# Redesigning a nanobody against a Xanthomonadaceae DNA-binding protein

The target, a DNA-binding protein from Xanthomonadaceae: MTATELQIAQKYGAPLIPIEAVAEILGRKPNSLRVLVNHGRGDEVLAAKLRACRAQLGRRVMFRVSDIARLIDEA

The starting nanobody binder, numbered sequentially along its chain: QVQLVESGGGLVQSGDSLRLSCTASGRSISDLRMGWYRQAPGKRRELVADIISPVFIKYADSVKGRFTISRDNTKDTVYLQMNSLKPEDTAVYYCNARSFEDSRQYWGKGTQVTVSS

Here is the predicted structure of the unmutated complex.
């Protein structure tokens, strides 16, 4: 577990987090991030990276903390 | 296209404080992820502090509680307040700017910080 992954896990308390948490971490508005992930407009590179972090939890779309941490560390 | 200029380095004694500044030109930093890195002689450059967003800031374990990163977007400047300095903090300190959008990075030339015991 990287330091970034640990910091996110400590803040949100879960290995999967919703898009609102991702938006908070990245300093984006949640609706803007939803549009980016769902439609890929405006920032195609970030959209692709975020889609790769998605995980399905039943009918809910979530994001893996480990993948978000890697996105931050590799950016 | 982005130029970063660090200032505020120098020679200080153990326990002293020092404030580093990094001023950007060529582009507003409001869209940029700003951070500080350092490199001691013979060692790899390491992260010191990194502002991901206003609510998510990373610090190296070795500086937590002693160093504070902040930014002033109206002056296109990022700061590193360094308190309770130790000889182990001796390094060249580099300002870094990057974007999630295009993976480009920009580095300053660095400012020397030397902490004597």
């Amino acid at each position: 577990m990287t330091a970034t992954e640990l910091q996110i896990a400590q803040k949100y308390g879960a290995p999967l987090i919703p898009i609102e948490a991702v938006a908070e971490i990245l300093g984006r508005k949640p609706n803007s991030l939803r549009v980016l992930v769902n439609h890929g407009r405006g920032d195609e590179v970030l959209a692709a990276k975020l889609r790769a972090c998605r995980a399905q939890l039943g009918r809910r779309v979530m994001f893996r903390v480990s993948d978000i941490a890697r996105l931050i560390d590799e950016a | 296209q982005v130029q970063l200029v660090e200032s505020g380095g120098g020679l200080v004694q153990s326990g002293d404080s020092l404030r580093l500044s990094c001023t950007a030109s060529g582009r507003s930093i409001s869209d940029l992820r700003m951070g500080w890195y350092r490199q001691a002689p013979g060692k790899r450059r390491e992260l010191v502090a990194d502002i991901i967003s206003p609510v998510f800031i990373k610090y190296a374990d070795s500086v937590k509680g002693r160093f504070t990163i902040s930014r002033d977007n109206t002056k296109d400047t990022v700061y590193l307040q360094m308190n309770s300095l130790k000889p182990e903090d001796t390094a060249v300190y580099y300002c870094n700017a990057r974007s999630f959008e295009d993976s480009r990075q920009y580095w300053g030339k660095g400012t020397q910080v030397t902490v004597s015991s």

Every complex described here is a computed model, and every binding outcome is a prediction rather than a measurement.

## Round 1: isoleucine 52 to leucine, phenylalanine 56 to arginine

These swaps in the binder's CDR2 loop are predicted to be neutral, so the starting design remains the incumbent. Leu52 keeps isoleucine's hydrophobic contacts with target Leu26 and Ile72. Phe56 lies against target Thr4, Gln7, Ile8 and Ile25, whereas Arg56 touches Ile72, hydrogen-bonds to Thr4 and forms a salt bridge with Asp73. Binder Lys58 loses those same polar bonds, which suggests that they merely change hands.

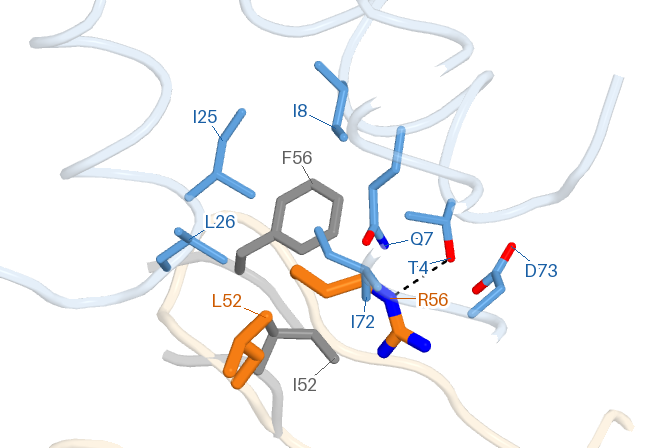
Isoleucine 52 to leucine and phenylalanine 56 to arginine, with old side chains gray, new ones orange and target residues, including Thr4, Leu26 and Asp73, blue. In every panel, a dashed line is a polar contact in that particular model; a bond that most other predictions lack is treated as absent in the text.

## Round 2: arginine 33 to lysine, phenylalanine 56 to leucine

The modelled interaction is essentially unchanged, and neither swap is kept. In CDR1, Arg33 rests against target Ile72 and hydrogen-bonds to its backbone, while the shorter lysine only grazes it. Leu56 retains target Thr4 and Gln7 but trades Ile8 and Ile25 for Ile72. An aromatic ring therefore seems dispensable at position 56.

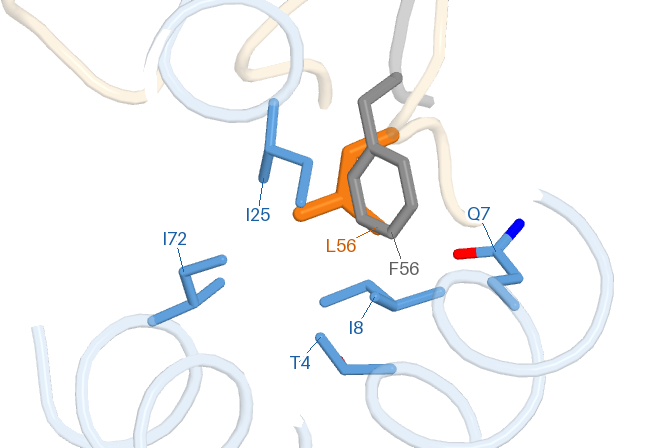
Phenylalanine 56 to leucine, beside target Thr4, Gln7, Ile8, Ile25 and Ile72.

## Round 3: isoleucine 52 to threonine, phenylalanine 100 to tyrosine

This pair is predicted to impair binding severely and is discarded. In the incumbent, Ile52 meets target Leu26 and Ile72, while Phe100 in CDR3 sits among target Leu26, Leu46, Leu71 and Ala75. Each swap brings a hydroxyl to a hydrophobic surface, where burying it may be costly. The variant cannot be placed reliably, however, so its contacts are unknown.

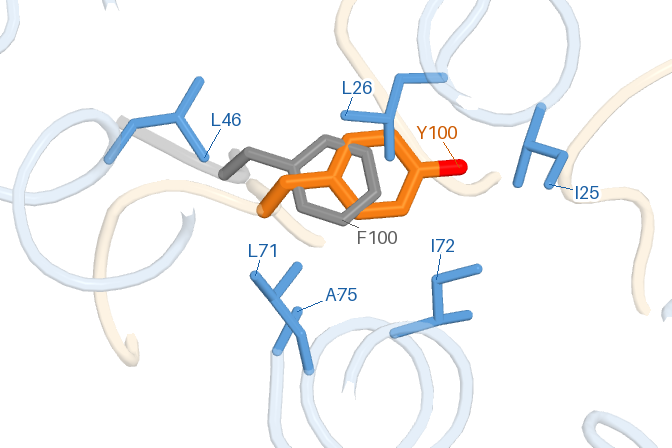
Phenylalanine 100 to tyrosine, with target Leu26, Leu46, Leu71 and Ala75.

## Round 4: arginine 33 to phenylalanine, arginine 98 to phenylalanine

By the model, this variant is far less likely to bind, and the incumbent stands. Binder Arg33 and Arg98, the latter in CDR3, hydrogen-bond to the backbone of target Ile72 and Ala75 respectively. Arginine suits the exposed oxygens where the target's last helix ends, and a phenyl ring cannot replace such bonds. That is a plausible cause, although no dependable complex emerges to show it.

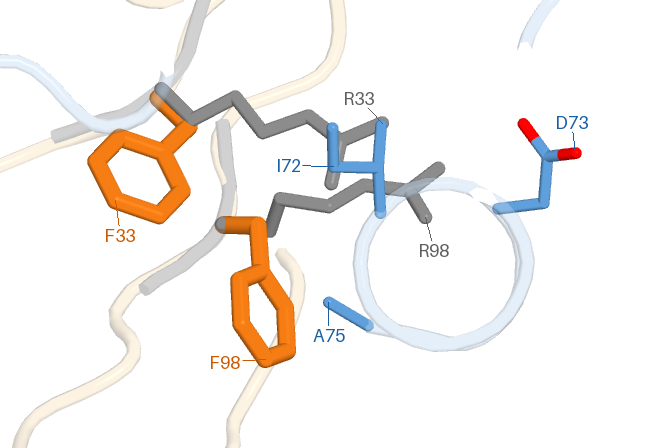
Arginines 33 and 98 to phenylalanine, overlaid on the incumbent's pose near target Ile72, Asp73 and Ala75.

## Round 5: aspartate 102 to glutamate, glutamine 105 to arginine

Together these CDR3 swaps are predicted to improve binding, and both enter the incumbent. Binder position 102 has no lasting contact with the target in either form. Nor does Gln105, but Arg105 hydrogen-bonds to the backbone of target Glu74 and Ala75. Binder Glu101 also settles against target Leu46. A long, positive side chain reaching the target's acidic end is the likeliest explanation, though neither swap is tested alone.

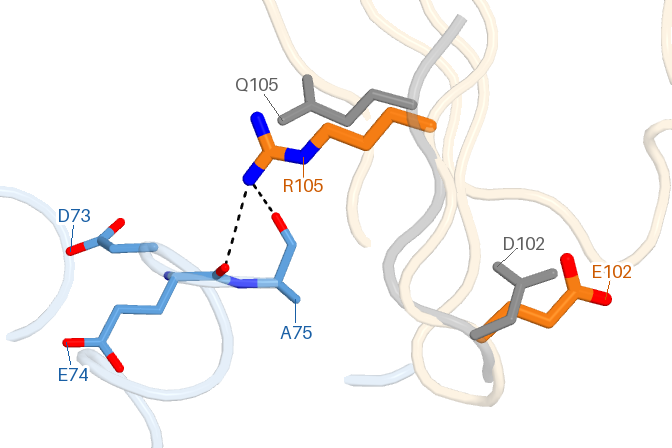
Aspartate 102 to glutamate and glutamine 105 to arginine, with target Asp73, Glu74 and Ala75.

## Round 6: arginine 33 to asparagine, phenylalanine 56 to tryptophan

The modelled interaction gets much weaker, so both swaps are dropped. Asn33 loses arginine's bond to target Ile72 and only brushes Ala75. Trp56 keeps target Thr4 and Ile25 and gains Ile72, but leaves Gln7 and Ile8. Binder Lys58 loses its bonds to target Thr4 and Asp73, and binder Glu101 its salt bridge to target Arg28. Although CDR3 finds new hydrogen bonds, the spread of losses suggests that the binder sits less snugly.

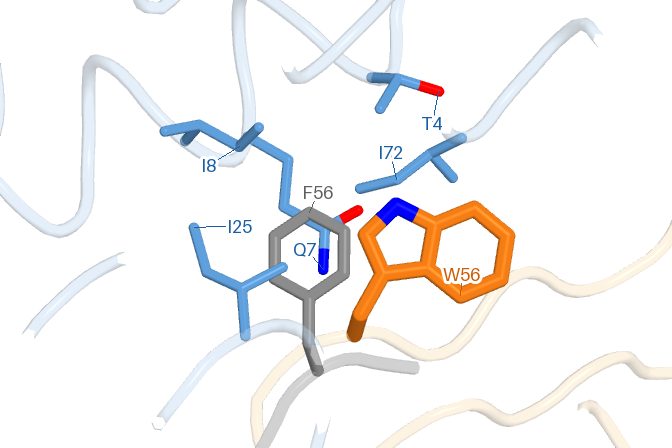
Phenylalanine 56 to tryptophan, among target Thr4, Gln7, Ile8, Ile25 and Ile72.

## Round 7: arginine 98 to leucine, arginine 105 to alanine

The result is expected to be a much weaker binder and is set aside. In the incumbent, both arginines hydrogen-bond to the backbone of target Ala75, and Arg105 also reaches target Glu74. The variant has no trustworthy placement, but its new side chains offer neither charge nor hydrogen-bond donors, so it probably lets go of the target's C-terminus.

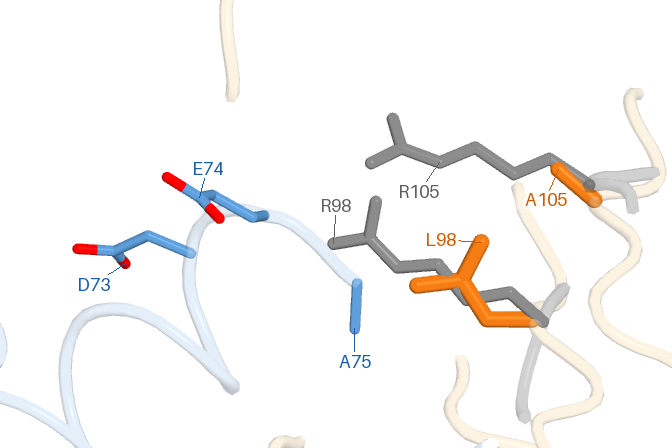
Arginine 98 to leucine and arginine 105 to alanine, overlaid on the incumbent's pose near target Asp73, Glu74 and Ala75.

## Round 8: serine 53 to asparagine, arginine 98 to leucine

This combination is predicted to be strongly deleterious, leaving the incumbent in place. Ser53 in CDR2 hydrogen-bonds to the backbone of target Glu24 and Ile25, a close approach that may not accommodate asparagine. The model cannot position the variant with any certainty. Since binder Arg98 and its bond to target Ala75 are also removed, the serine's own importance remains unclear.

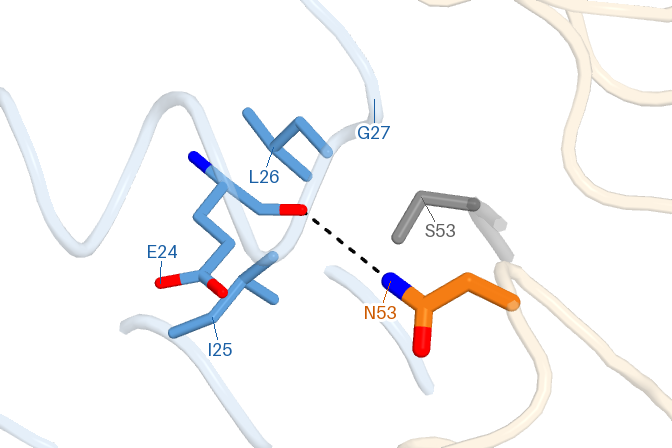
Serine 53 to asparagine, beside target Glu24, Ile25, Leu26 and Gly27.

## Round 9: arginine 33 to tryptophan, lysine 58 to arginine

By the model, this design is more likely to bind, and it becomes the incumbent. Trp33 gives up arginine's hydrogen bond to target Ile72 for one to the backbone of Leu26, and lies against both residues. Its indole combines a broad hydrophobic face with a donor, which seems to suit this patch. Arg58 preserves lysine's bonds to target Thr4 and Asp73.

Elsewhere, the backbone of binder Asp31 bonds to target Arg28, and binder Arg98 picks up the backbone of target Ile72, while binder Phe100 withdraws from target Ile72 and Ala75. The contacts point to tryptophan, but the gain belongs to the pair.

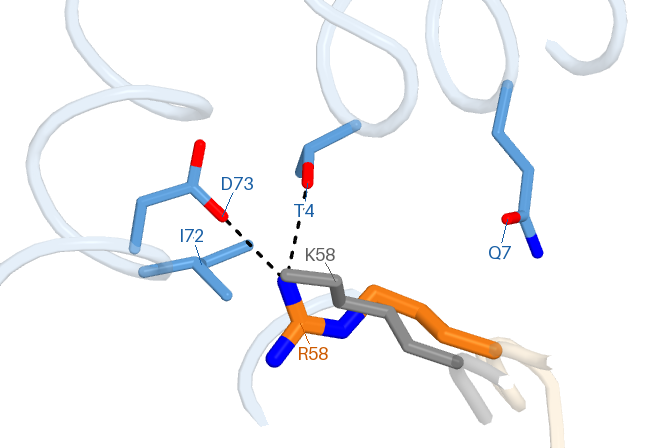
Lysine 58 to arginine, with target Thr4, Gln7, Ile72 and Asp73.

## Round 10: serine 53 to asparagine, arginine 98 to phenylalanine

These swaps are predicted to impair binding greatly and are not kept. Binder Arg98 now bonds to the backbone of target Ile72 and Ala75, which phenylalanine's ring cannot do. Replacing binder Ser53 may also disturb its bonds to target Glu24 and Ile25. With no reliable complex, the effects cannot be separated, but an aromatic residue at 98 does not rescue the pairing seen in round 8.

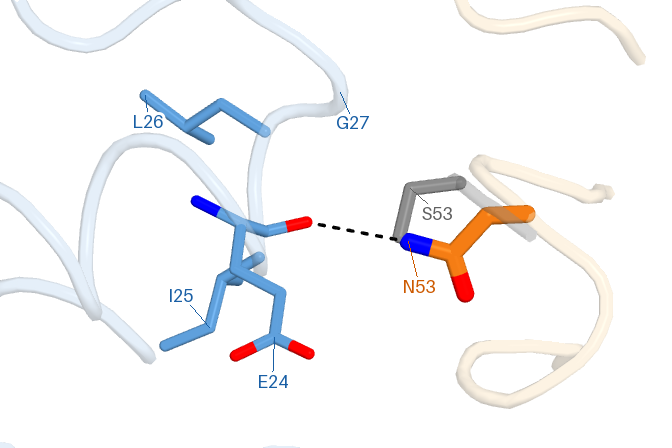
Serine 53 to asparagine, next to the target stretch from Glu24 to Gly27.

## Round 11: isoleucine 52 to arginine, phenylalanine 100 to valine

A far weaker binder is expected, so the incumbent stays. Binder Ile52 touches target Ile72, and binder Phe100 nestles among target Leu26, Leu46, Leu50 and Leu71. Arginine would bring a charge into hydrophobic surroundings, and valine is probably too short to span the leucines. Both are inferences, since the variant's placement is unresolved.

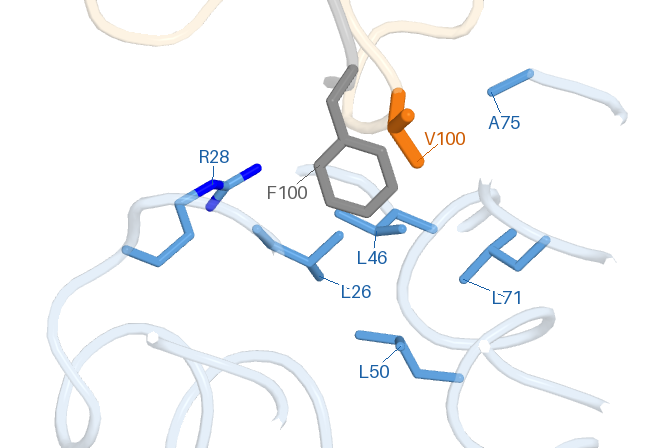
Phenylalanine 100 to valine, with target Leu26, Leu46, Leu50 and Leu71.

## Round 12: valine 55 to isoleucine, serine 103 to arginine

The modelled interaction gets stronger, and both swaps are carried forward. In CDR2, Ile55 keeps valine's contacts with target Lys11 and Glu24 and extends to Ile25. In CDR3, Ser103 has no consistent partner, whereas Arg103 forms a salt bridge with target Asp43 and lies along Val45 and Leu46. Arginine's charged tip and aliphatic stem seem well matched to that mixed surface. Binder Arg105 also gains a bond to the backbone of target Asp73. Either swap, or both, could supply the benefit.

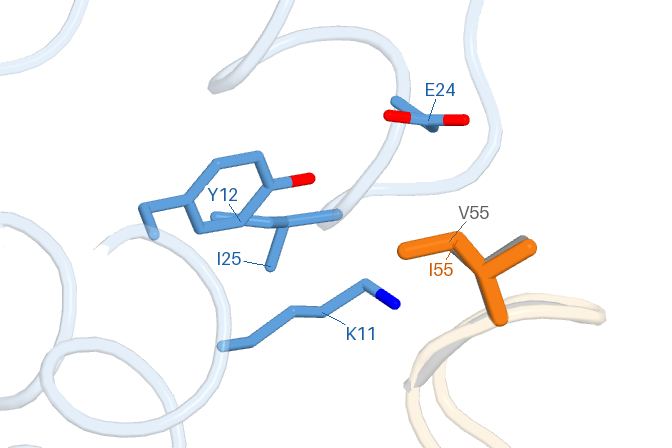
Valine 55 to isoleucine, near target Lys11, Tyr12, Glu24 and Ile25.

## Round 13: arginine 98 to leucine, arginine 105 to alanine

Repeated on the new incumbent, this pair is again predicted to be highly deleterious and is rejected. It removes the side chains that bond to the backbone of target Ile72, Asp73 and Ala75, and the model finds no convincing arrangement. The contacts gained since round 7 apparently cannot compensate.

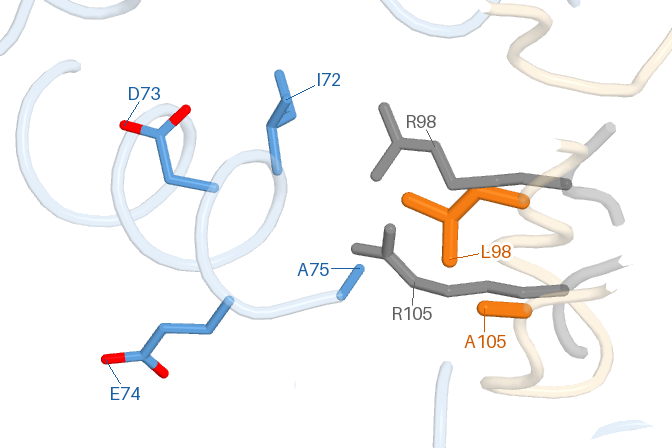
Arginine 98 to leucine and arginine 105 to alanine, with target Ile72 through Ala75.

## Round 14: phenylalanine 56 to tyrosine, arginine 58 to serine

Binding becomes much less likely, by the model, and the incumbent holds. Tyrosine adds a hydroxyl to a ring that contacts target Ile8, Ile25 and Ile72. Serine cannot reproduce arginine's salt bridge to target Asp73 and may fall short of Thr4. Either change could matter, but the complex is too uncertain to tell.

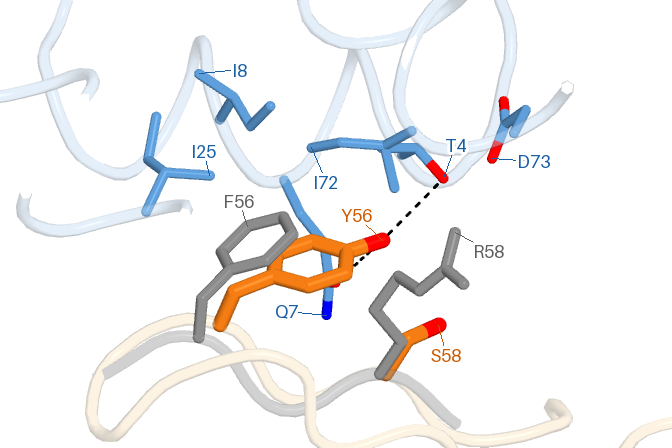
Phenylalanine 56 to tyrosine and arginine 58 to serine, with target Thr4, Ile8, Ile25, Ile72 and Asp73.

## Round 15: phenylalanine 100 to glycine, arginine 103 to valine

The modelled interaction weakens sharply, and neither swap survives. Where Phe100 fills the target's leucine cluster, Gly100 makes only a glancing contact with target Leu46. Val103 still touches target Val45 but gives up Leu46 and the Asp43 salt bridge. Binder Asp31 and Arg105 also lose their bonds to target Arg28 and Asp73 respectively, suggesting that the loosening spreads.

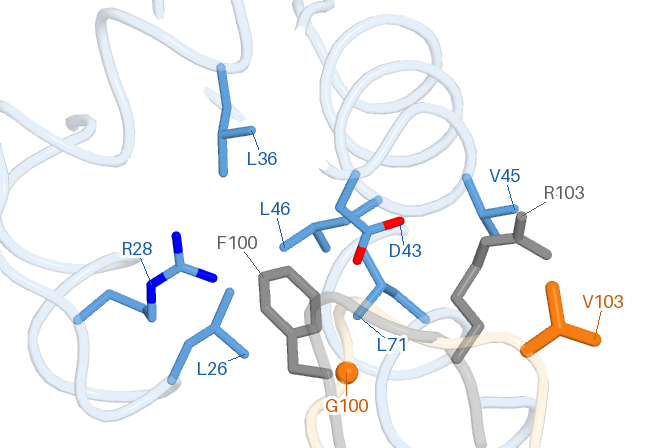
Phenylalanine 100 to glycine and arginine 103 to valine, with target Leu26, Asp43, Val45, Leu46 and Leu71.

## Round 16: tryptophan 33 to leucine, arginine 105 to glutamine

This variant is expected to be a much weaker binder, so the incumbent is retained. Leu33 lacks tryptophan's hydrogen bond to target Leu26 and only skims Ile72 and Ala75. Gln105 no longer holds the backbone of target Asp73 and Ala75. Binder Arg98 also loses its bond to target Ile72, and binder Arg103 its salt bridge to target Asp43. New nonpolar contacts from binder Ile52 and Phe100 apparently fail to offset these losses.

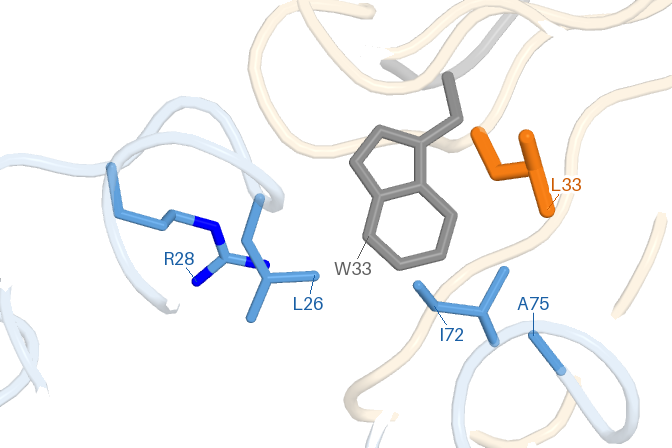
Tryptophan 33 to leucine, beside target Leu26, Arg28, Ile72 and Ala75.

## The final design and what the target wants

The best design overall is the incumbent from round 12: QVQLVESGGGLVQSGDSLRLSCTASGRSISDLWMGWYRQAPGKRRELVADIISPIFIRYADSVKGRFTISRDNTKDTVYLQMNSLKPEDTAVYYCNARSFEERRRYWGKGTQVTVSS

It carries Trp33, Ile55, Arg58, Glu102, Arg103 and Arg105. Its interface is modelled with confidence, and it is expected to be a far stronger binder than the starting nanobody.

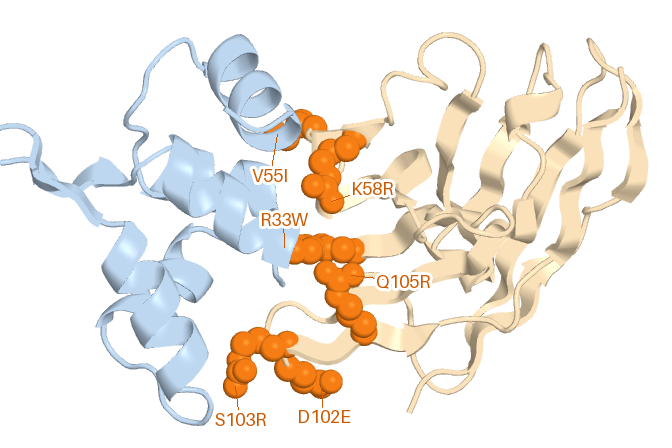
The whole final complex, with the target pale blue, the binder pale orange and side chains that differ from the start as orange spheres.

The predictions favor a hydrophobic center. Binder Phe100 fills the cluster of target Leu26, Leu46, Leu50 and Leu71, while binder Trp33 covers target Leu26 and Ile72 and hydrogen-bonds to the backbone. Binder Ile52, Ile55 and Phe56 extend this surface, with the small Ser53 bonding to target backbone alongside. There is some latitude, since leucine at 52 and leucine or arginine at 56 appear tolerated.

Around that center, the predictions favor long, positive side chains on the binder: arginine at 98 and 105 for the target's C-terminal backbone, arginine at 103 for target Asp43, and arginine or lysine at 58 for target Thr4 and Asp73.

Because every swap comes paired with another, the warnings for single positions are inferences. The predictions argue against replacing those positive residues with short or nonpolar ones, shrinking binder Phe100, adding polarity at binder positions 52 or 100, and enlarging the ring at 56.